The target is the EscE/YscE/SsaE family type III secretion system needle protein co-chaperone from Pseudomonas.

Target sequence: MARITYLEDALFADTQGILRRHLLDSLRQAEARVRGQLRQPQPAARFQALEQCANACASAAQVIEILWGRYHSPMQDIRGAR

Starting nanobody, numbered sequentially along its chain: EVQLVESGGGLVQPGGSLRLSCAASGFIFFIALMSWVRQAPGKGLEWVSYINFGGGNINYADSVKGRFTISRDNSKNTLYLQMNSLRAEDTASYYCARTRYLTLTPDVWGQGTLVTVSS

Structure prediction before any mutation:
């Protein structure tokens, strides 16, 4: 697939989920640090920026889980349970 | 902008050592399969070594096994090649490359650094 992104290529090759786990751990840690800061007083503009960053971390983690699952769970696509 | 910048090349006598560095920017370095590729004067490209994310899966060309060591420092976004017991045949431009996992082909190259092994 000549037009897939480098991240997609890496996740497709990640059959054991080792890269997936590292990415999710990094994003979870980043989100936790940002949400820890949100519990402290700060200017409204900074609060909004920190909220956007935390939400971006959570969204990125969800996209990684969806892509990895799509690439490595083909048997779940054909069963009538869905 | 995705960039790879090599350094550490130079003139060295046979049996000597050099350490090449490759500074990466503009992409998520720790996920990348990184490689060294060389080109001797008037010759084609030769793959030297590659290293998987996290440093786990390392491979070398037979011509350099036991003499060259690939490594990475993900905290510095830097790839290394330690070259020991250098021979005249190792004379080449050395390129750092980000390599796609599925095809093992580079999709980003550095400018190269020249290594000359001569008496």
């Amino acid at each position: 697939m000549a037009r897939i992104t480098y991240l997609e290529d890496a996740l497709f090759a990640d059959t054991q989920g080792i890269l997936r786990r590292h990415l999710l751990d990094s994003l979870r840690q980043a989100e936790a640090r940002v949400r820890g800061q949100l519990r402290q007083p700060q200017p409204a503009a900074r609060f909004q920026a920190l909220e956007q960053c935390a939400n971006a971390c959570a969204s990125a983690a969800q996209v990684i889980e969806i892509l990895w699952g799509r690439y490595h769970s083909p048997m779940q696509d054909i069963r009538g349970a869905r | 902008e995705v960039q790879l910048v090599e350094s550490g090349g130079g003139l060295v006598q046979p049996g000597g050592s050099l350490r090449l560095s490759c500074a990466a920017s503009g992409f998520i370095f720790f996920i990348a399969l990184m490689s060294w590729v060389r080109q001797a004067p008037g010759k084609g490209l030769e793959w030297v070594s590659y290293i998987n994310f996290g440093g786990g899966n390392i491979n070398y060309a037979d011509s350099v096994k036991g003499r060259f060591t690939i490594s990475r420092d993900n905290s510095k976004n830097t790839l290394y090649l330690q070259m020991n017991s250098l021979r005249a045949e190792d004379t080449a431009s050395y390129y750092c490359a980000r390599t796609r996992y599925l095809t093992l082909t580079p999709d980003v190259w550095g400018q190269g650094t020249l290594v000359t092994v001569s008496s």

All structures and binding effects described here are predicted by computation, not measured in a laboratory.

Problem: The starting nanobody is the first template, the design to beat. What happens with F53→S in its CDR2 and T99→H in its CDR3?

Solution: Predicted affinity is much lower, and the candidate has no reliable pose. In the template, F53 rests on target I18, L19 and H22, while the backbone of T99 hydrogen-bonds to target Y6. Serine is probably too small and polar to cover that greasy helical patch, though histidine may share the blame.

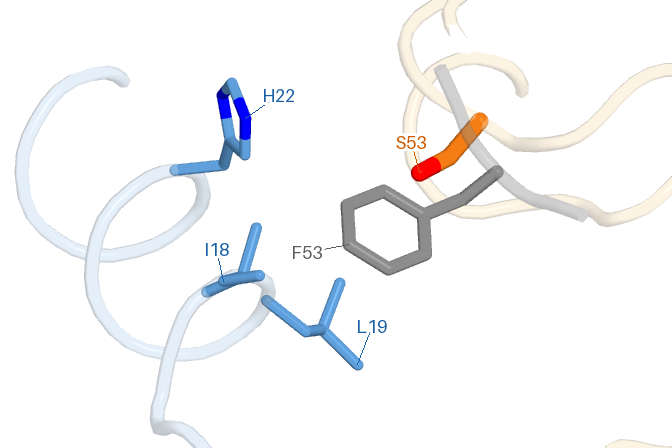
F53→S beside target I18, L19 and H22, with the old side chain gray, the new one orange and target residues blue. Throughout, dashed lines are the polar contacts of just the one model drawn; the text counts only contacts that most of the models share.

Problem: How does the nanobody fare with L33→S in CDR1 plus R98→M and Y101→R in CDR3?

Solution: The set is predicted to be strongly deleterious, leaving the binding mode uncertain. All three original residues engage target Y6: L33 by a backbone hydrogen bond, R98 and Y101 by packing. Y101 also covers target A10 and A13, small nonpolar residues that may suit a ring better than a charged arginine.

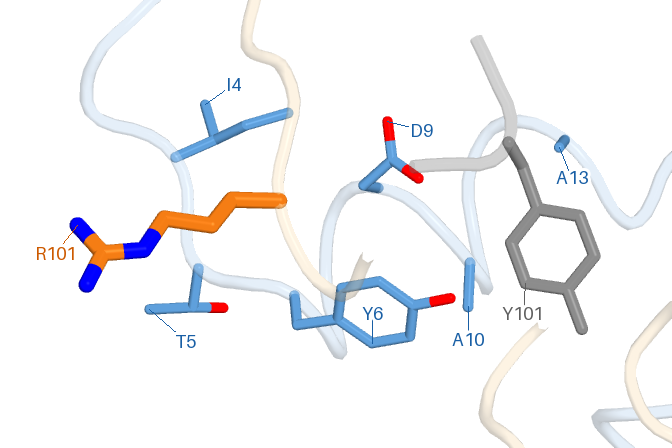
Y101→R, laid onto the template's pose, near target Y6, D9, A10 and A13.

Problem: What follows from F30→W in CDR1 and F53→W in CDR2?

Solution: Computed binding goes up, and this candidate becomes the template. Where F30 touches only target L23, W30 spreads over L19, H22 and L23. W53 keeps the hold on target I18, L19 and H22, while binder I31 loses L23. Broader rings plausibly cover this helix better, although the gain belongs to the pair.

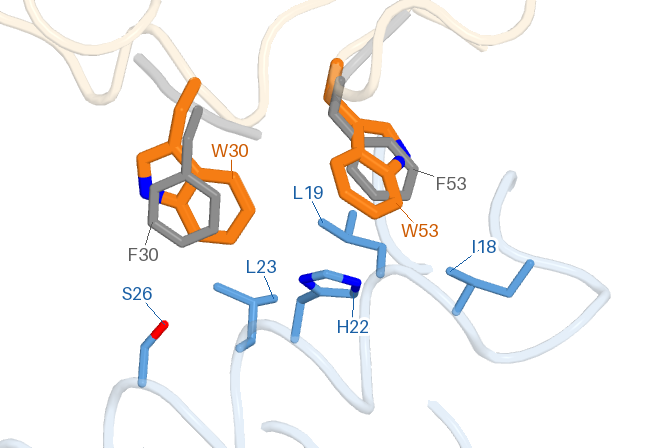
F30→W and F53→W against target I18, L19, H22, L23 and S26.

Problem: What is the effect of L33→I, Y101→V and D107→V in the nanobody?

Solution: The predicted effect is sharply negative, with no dependable placement on the target. Valine is likely too short to span target Y6, A10 and A13 as Y101 does. Isoleucine adds a branch beside the backbone that bonds to Y6, and the replaced D107, in CDR3, only grazes that tyrosine.

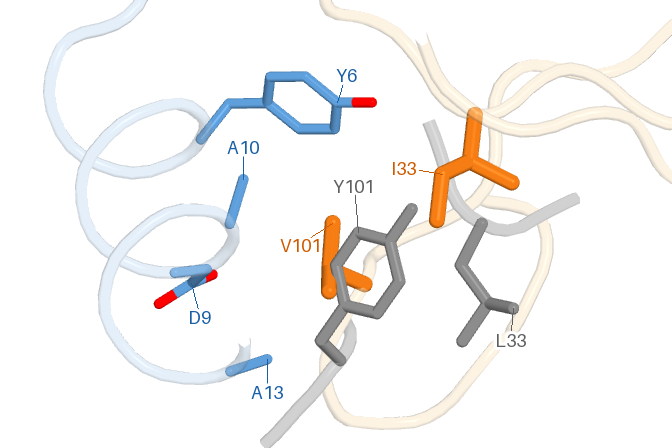
Y101→V and L33→I near target Y6, D9, A10 and A13.

Problem: Suppose CDR3 takes T99→V, Y101→H and L102→Y. How does the complex respond?

Solution: These substitutions are predicted to stabilize it, and all three enter the template. V99 keeps the backbone hydrogen bond to target Y6, and H101 and Y102 keep theirs to target D9. H101 still packs against Y6 and A10 but trades A13 for D9, an acid that its polar ring may suit.

Y102 gives up leucine's packing on D9 while still covering target F12 and A13, and binder R100 stops packing against Y6. An aromatic partner for F12 could help, but no substitution is tested alone.

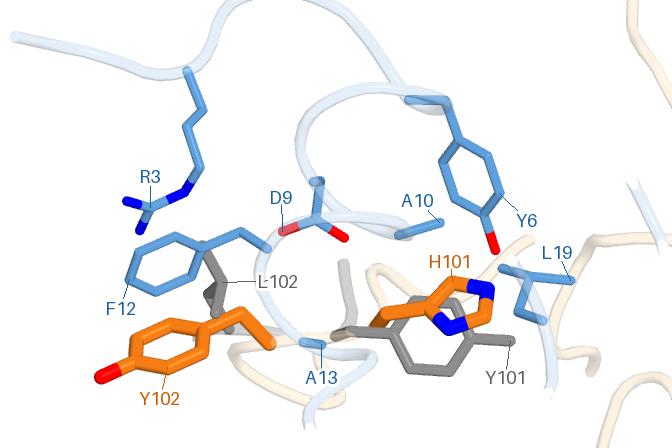
Y101→H and L102→Y beside target Y6, D9, A10, F12 and A13.

Problem: Where do the binder substitutions I31→V, L33→Y and R100→N lead?

Solution: Computed binding drops steeply, and no trustworthy pose emerges. In this model of the template, I31 nestles among target Y6, L7, L19 and L23, and R100 forms a salt bridge with target D9. Valine shortens the hydrophobic contact, asparagine removes the charge, and tyrosine may crowd the backbone bond from position 33 to Y6.

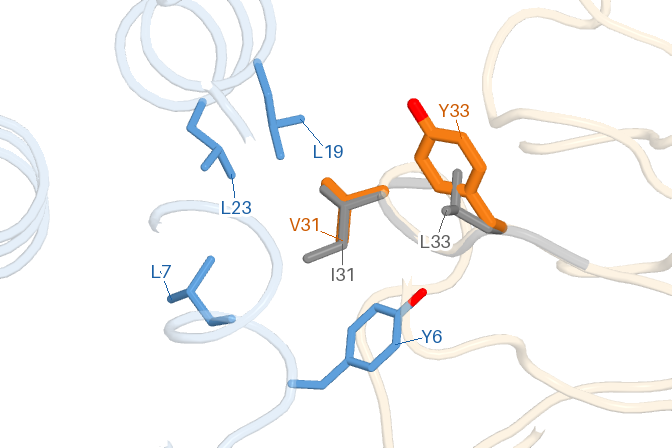
I31→V and L33→Y, overlaid on the template's pose, near target Y6, L7, L19 and L23.

Problem: How do I31→Q, R98→N and D107→P affect the nanobody?

Solution: They are predicted to destabilize the complex severely, and its geometry becomes uncertain. Glutamine would bring a polar amide into the hydrophobic cluster of target Y6, L7, L19 and L23. Asparagine lacks the long chain that R98 lays against Y6, and proline may reshape CDR3.

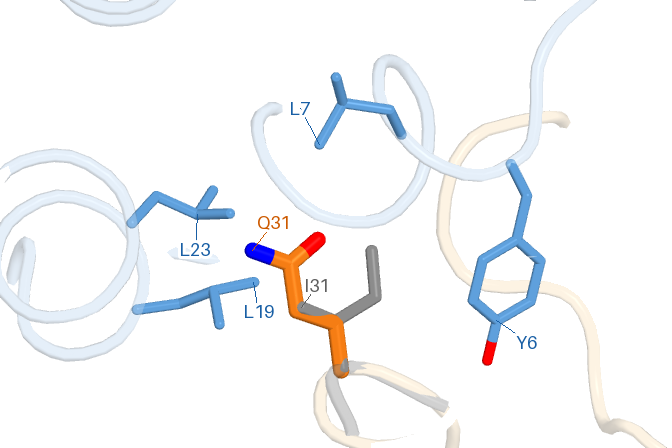
I31→Q, placed on the template's pose, among target Y6, L7, L19 and L23.

Problem: What comes of G54→L and G55→E in the binder's CDR2?

Solution: Predicted affinity is lower, so the template stays. Neither glycine has a lasting target contact; L54 reaches target I18, while E55 finds no partner. Elsewhere, binder R100 gains packing and H101 a hydrogen bond with target Y6, and H101 stops packing on D9. These contacts do not explain the decline, though the loop may need glycine's flexibility at 55.

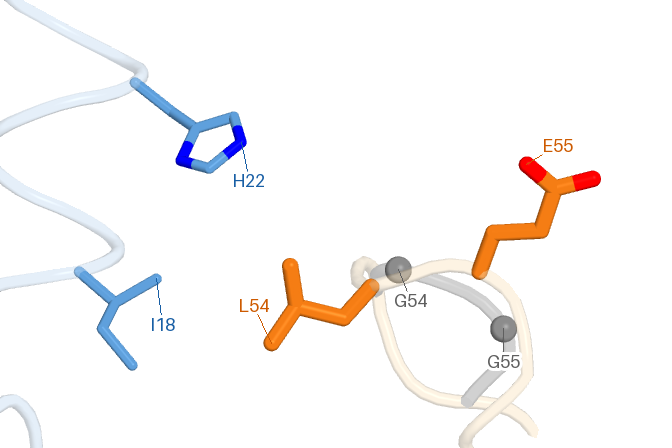
G54→L and G55→E near target I18 and H22.

Problem: What if the nanobody carries A32→M, H101→Y and Y102→I?

Solution: The combination is predicted to be highly deleterious and yields no convincing pose. A32 sits against target Y6, where methionine may not fit, and isoleucine removes the ring lying on target F12 and A13. Tyrosine at 101 is compatible with a pose in earlier templates, so the other two are likelier causes.

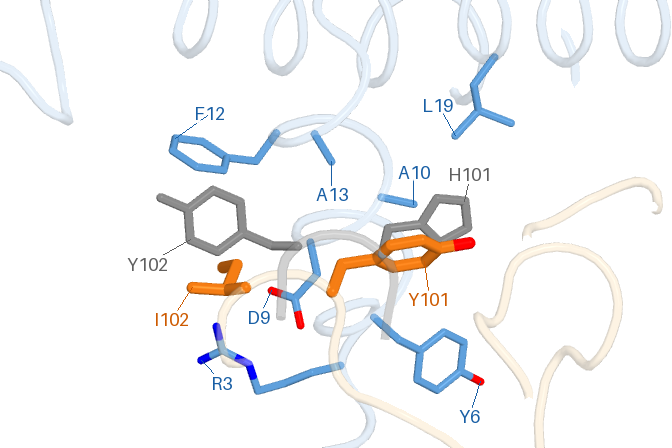
H101→Y and Y102→I beside target Y6, D9, A10, F12 and A13.

Problem: How does CDR3 respond to Y102→D and D107→W?

Solution: Computed binding falls a long way, and the nanobody's position is unresolved. Aspartate would replace the packing of Y102 on target F12 and A13 with a negative charge close to target D9, a probable mismatch. Tryptophan also adds bulk where D107 just brushes target Y6.

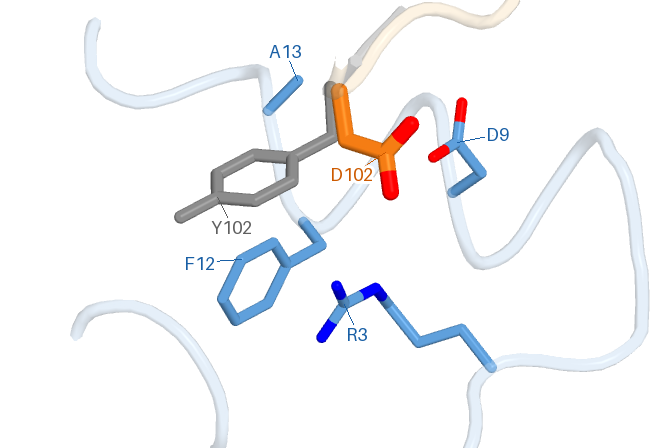
Y102→D, superimposed on the template's pose, near target D9, F12 and A13.

Problem: What results from G54→L and G56→D in CDR2 with L104→R in CDR3?

Solution: The predicted effect is positive, making this candidate the template. L54 now leans on target H22, where glycine offers no side chain. Positions 56 and 104 have no persistent target contact before or after. The added packing may help, but G54→L also appears in the unfavorable pairing with G55→E, so its value seems to depend on its companions.

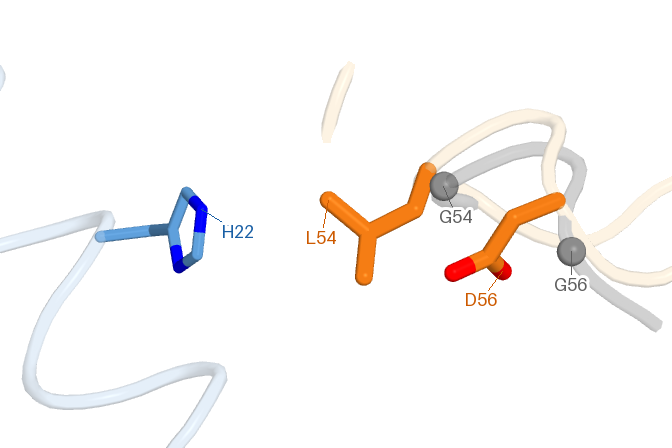
G54→L and G56→D near target H22.

Problem: What do R100→Q and D107→K do in the binder's CDR3?

Solution: Predicted affinity is far lower, with no well-defined complex. R100 lies against target D9, and glutamine gives up the positive charge that complements this acid. Lysine reverses the charge at 107, on the fringe of target Y6, which might disturb the loop itself.

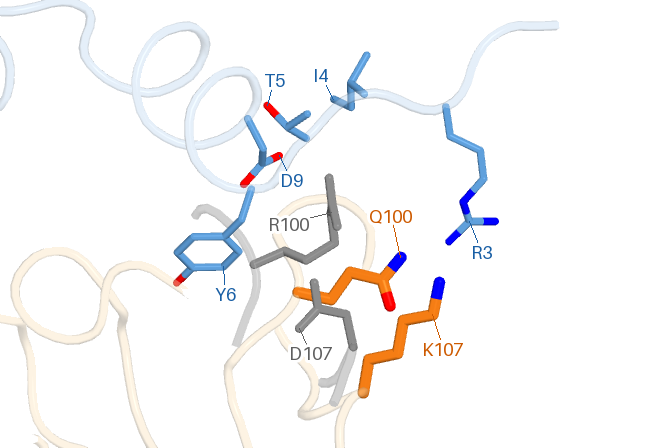
R100→Q and D107→K, laid onto the template's pose, near target Y6 and D9.

Problem: How do the CDR1 substitutions I31→L and L33→M fare?

Solution: They are predicted to destabilize the complex greatly, although a pose survives. L31 keeps isoleucine's contacts with target Y6, L7 and L19 and adds A10, and M33 retains the backbone hydrogen bond to Y6. The contacts do not account for the loss; exact side-chain shape may matter here as much as hydrophobicity.

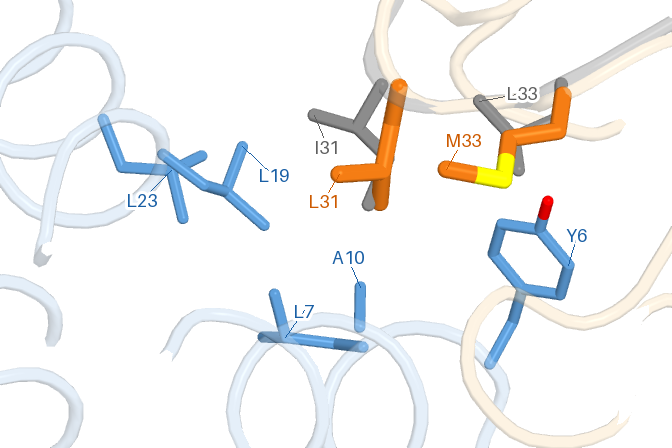
I31→L and L33→M beside target Y6, L7, A10, L19 and L23.

Problem: What is the outcome of I31→V, V99→I and D107→M in the nanobody?

Solution: Computed binding goes down heavily, and the pose cannot be trusted. V31 has less reach toward target Y6, L7 and L19, while the larger I99 could shift the backbone that bonds to Y6. Methionine removes the charge at 107, and the three effects cannot be separated.

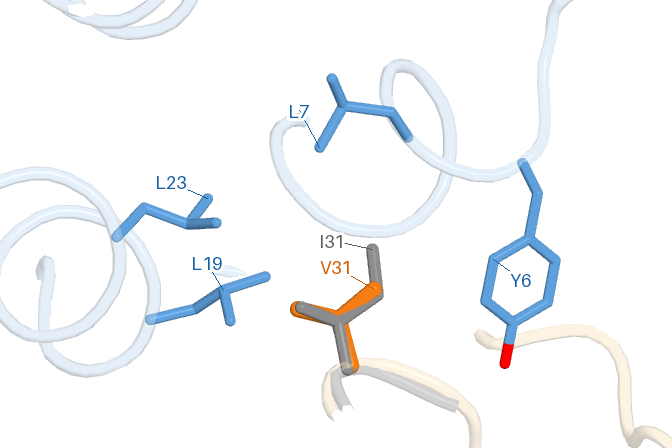
I31→V, overlaid on the template's pose, among target Y6, L7, L19 and L23.

Problem: What happens when the binder takes W53→Y, V99→F and Y102→V?

Solution: The predicted effect is strongly negative, and no clear binding mode remains. Tyrosine brings a hydroxyl to the patch of target I18, L19 and H22 that W53 covers. Phenylalanine may crowd the backbone link from 99 to target Y6, and valine offers target F12 and A13 less surface than Y102 does.

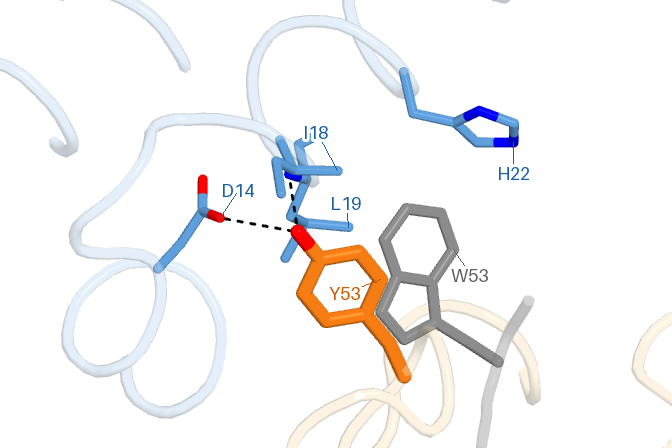
W53→Y near target D14, I18, L19 and H22.

Problem: How does the nanobody do with W30→L, W53→F and H101→Y?

Solution: This candidate is predicted to be deleterious. W30 spans target H22, L23 and S26 in the template, whereas L30 touches only L23, which binder I31 also regains. F53 keeps tryptophan's partners.

Y101 packs on target Y6, A10, A13 and L19 but lacks histidine's packing and backbone bond with D9. Binder R100 also loses D9, and Y102 slips from a backbone bond with D9 to simple packing and leaves A13. The loosened grip on D9 and the smaller residue at 30 are both plausible causes.

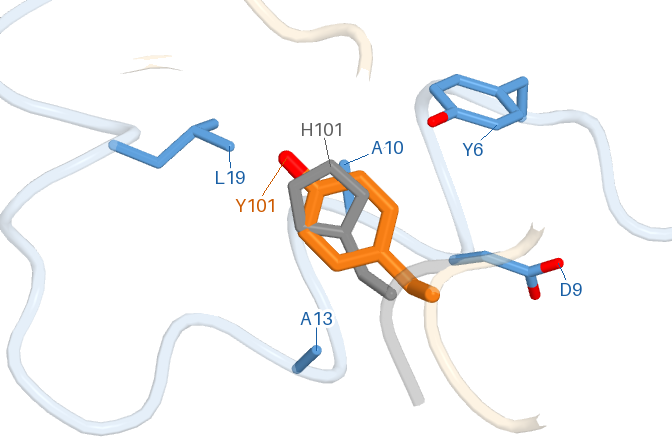
H101→Y beside target Y6, D9, A10, A13 and L19.

Problem: What is the result of V99→I and R100→Y in CDR3?

Solution: Predicted affinity is much lower, and the candidate finds no credible pose. Tyrosine removes the positive charge next to target D9, and isoleucine enlarges the residue whose backbone bonds to target Y6. Either could be responsible.

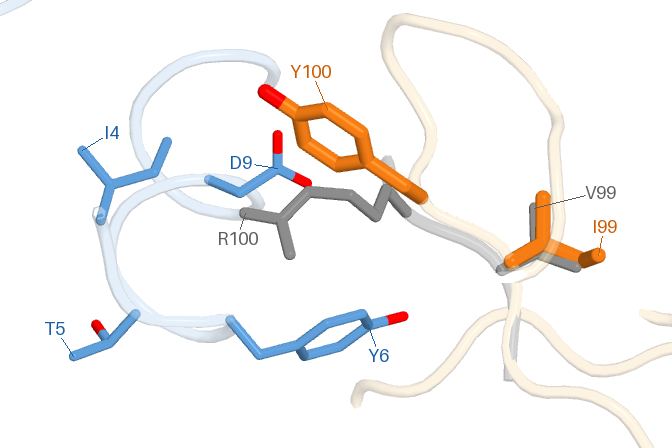
R100→Y and V99→I, placed on the template's pose, near target I4, T5, Y6 and D9.

The best design overall carries F30→W, F53→W, G54→L, G56→D, T99→V, Y101→H, L102→Y and L104→R. Its predicted binding is far better than that of the starting nanobody, with moderate confidence in the modelled interface.

Final sequence: EVQLVESGGGLVQPGGSLRLSCAASGFIFWIALMSWVRQAPGKGLEWVSYINWLGDNINYADSVKGRFTISRDNSKNTLYLQMNSLRAEDTASYYCARVRHYTRTPDVWGQGTLVTVSS

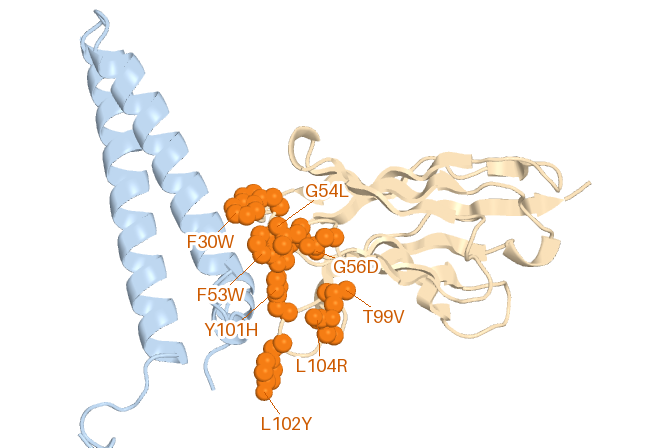
The final complex, with the target pale blue, the binder pale orange and side chains that differ from the start as orange spheres.

The predictions favor a binder that surrounds target Y6, with packing from I31, A32, R98 and H101 and backbone hydrogen bonds from L33 and V99. At target D9 they favor arginine at binder position 100 and backbone bonds from 101 and 102, with histidine at 101 also covering A10 and tyrosine at 102 covering F12 and A13. The target surface from I18 to S26 appears to suit broad hydrophobic side chains: tryptophans at binder positions 30 and 53, with leucine at 54 in the right company.

The predictions disfavor small or polar replacements on these hydrophobic patches, residues larger than valine at 99, and loss of the charge at 100. They also favor leaving binder I31, L33 and D107 alone, since every candidate that alters one of them is computed to bind far worse, even with conservative substitutions. Because substitutions always come in groups, each of these preferences is an inference.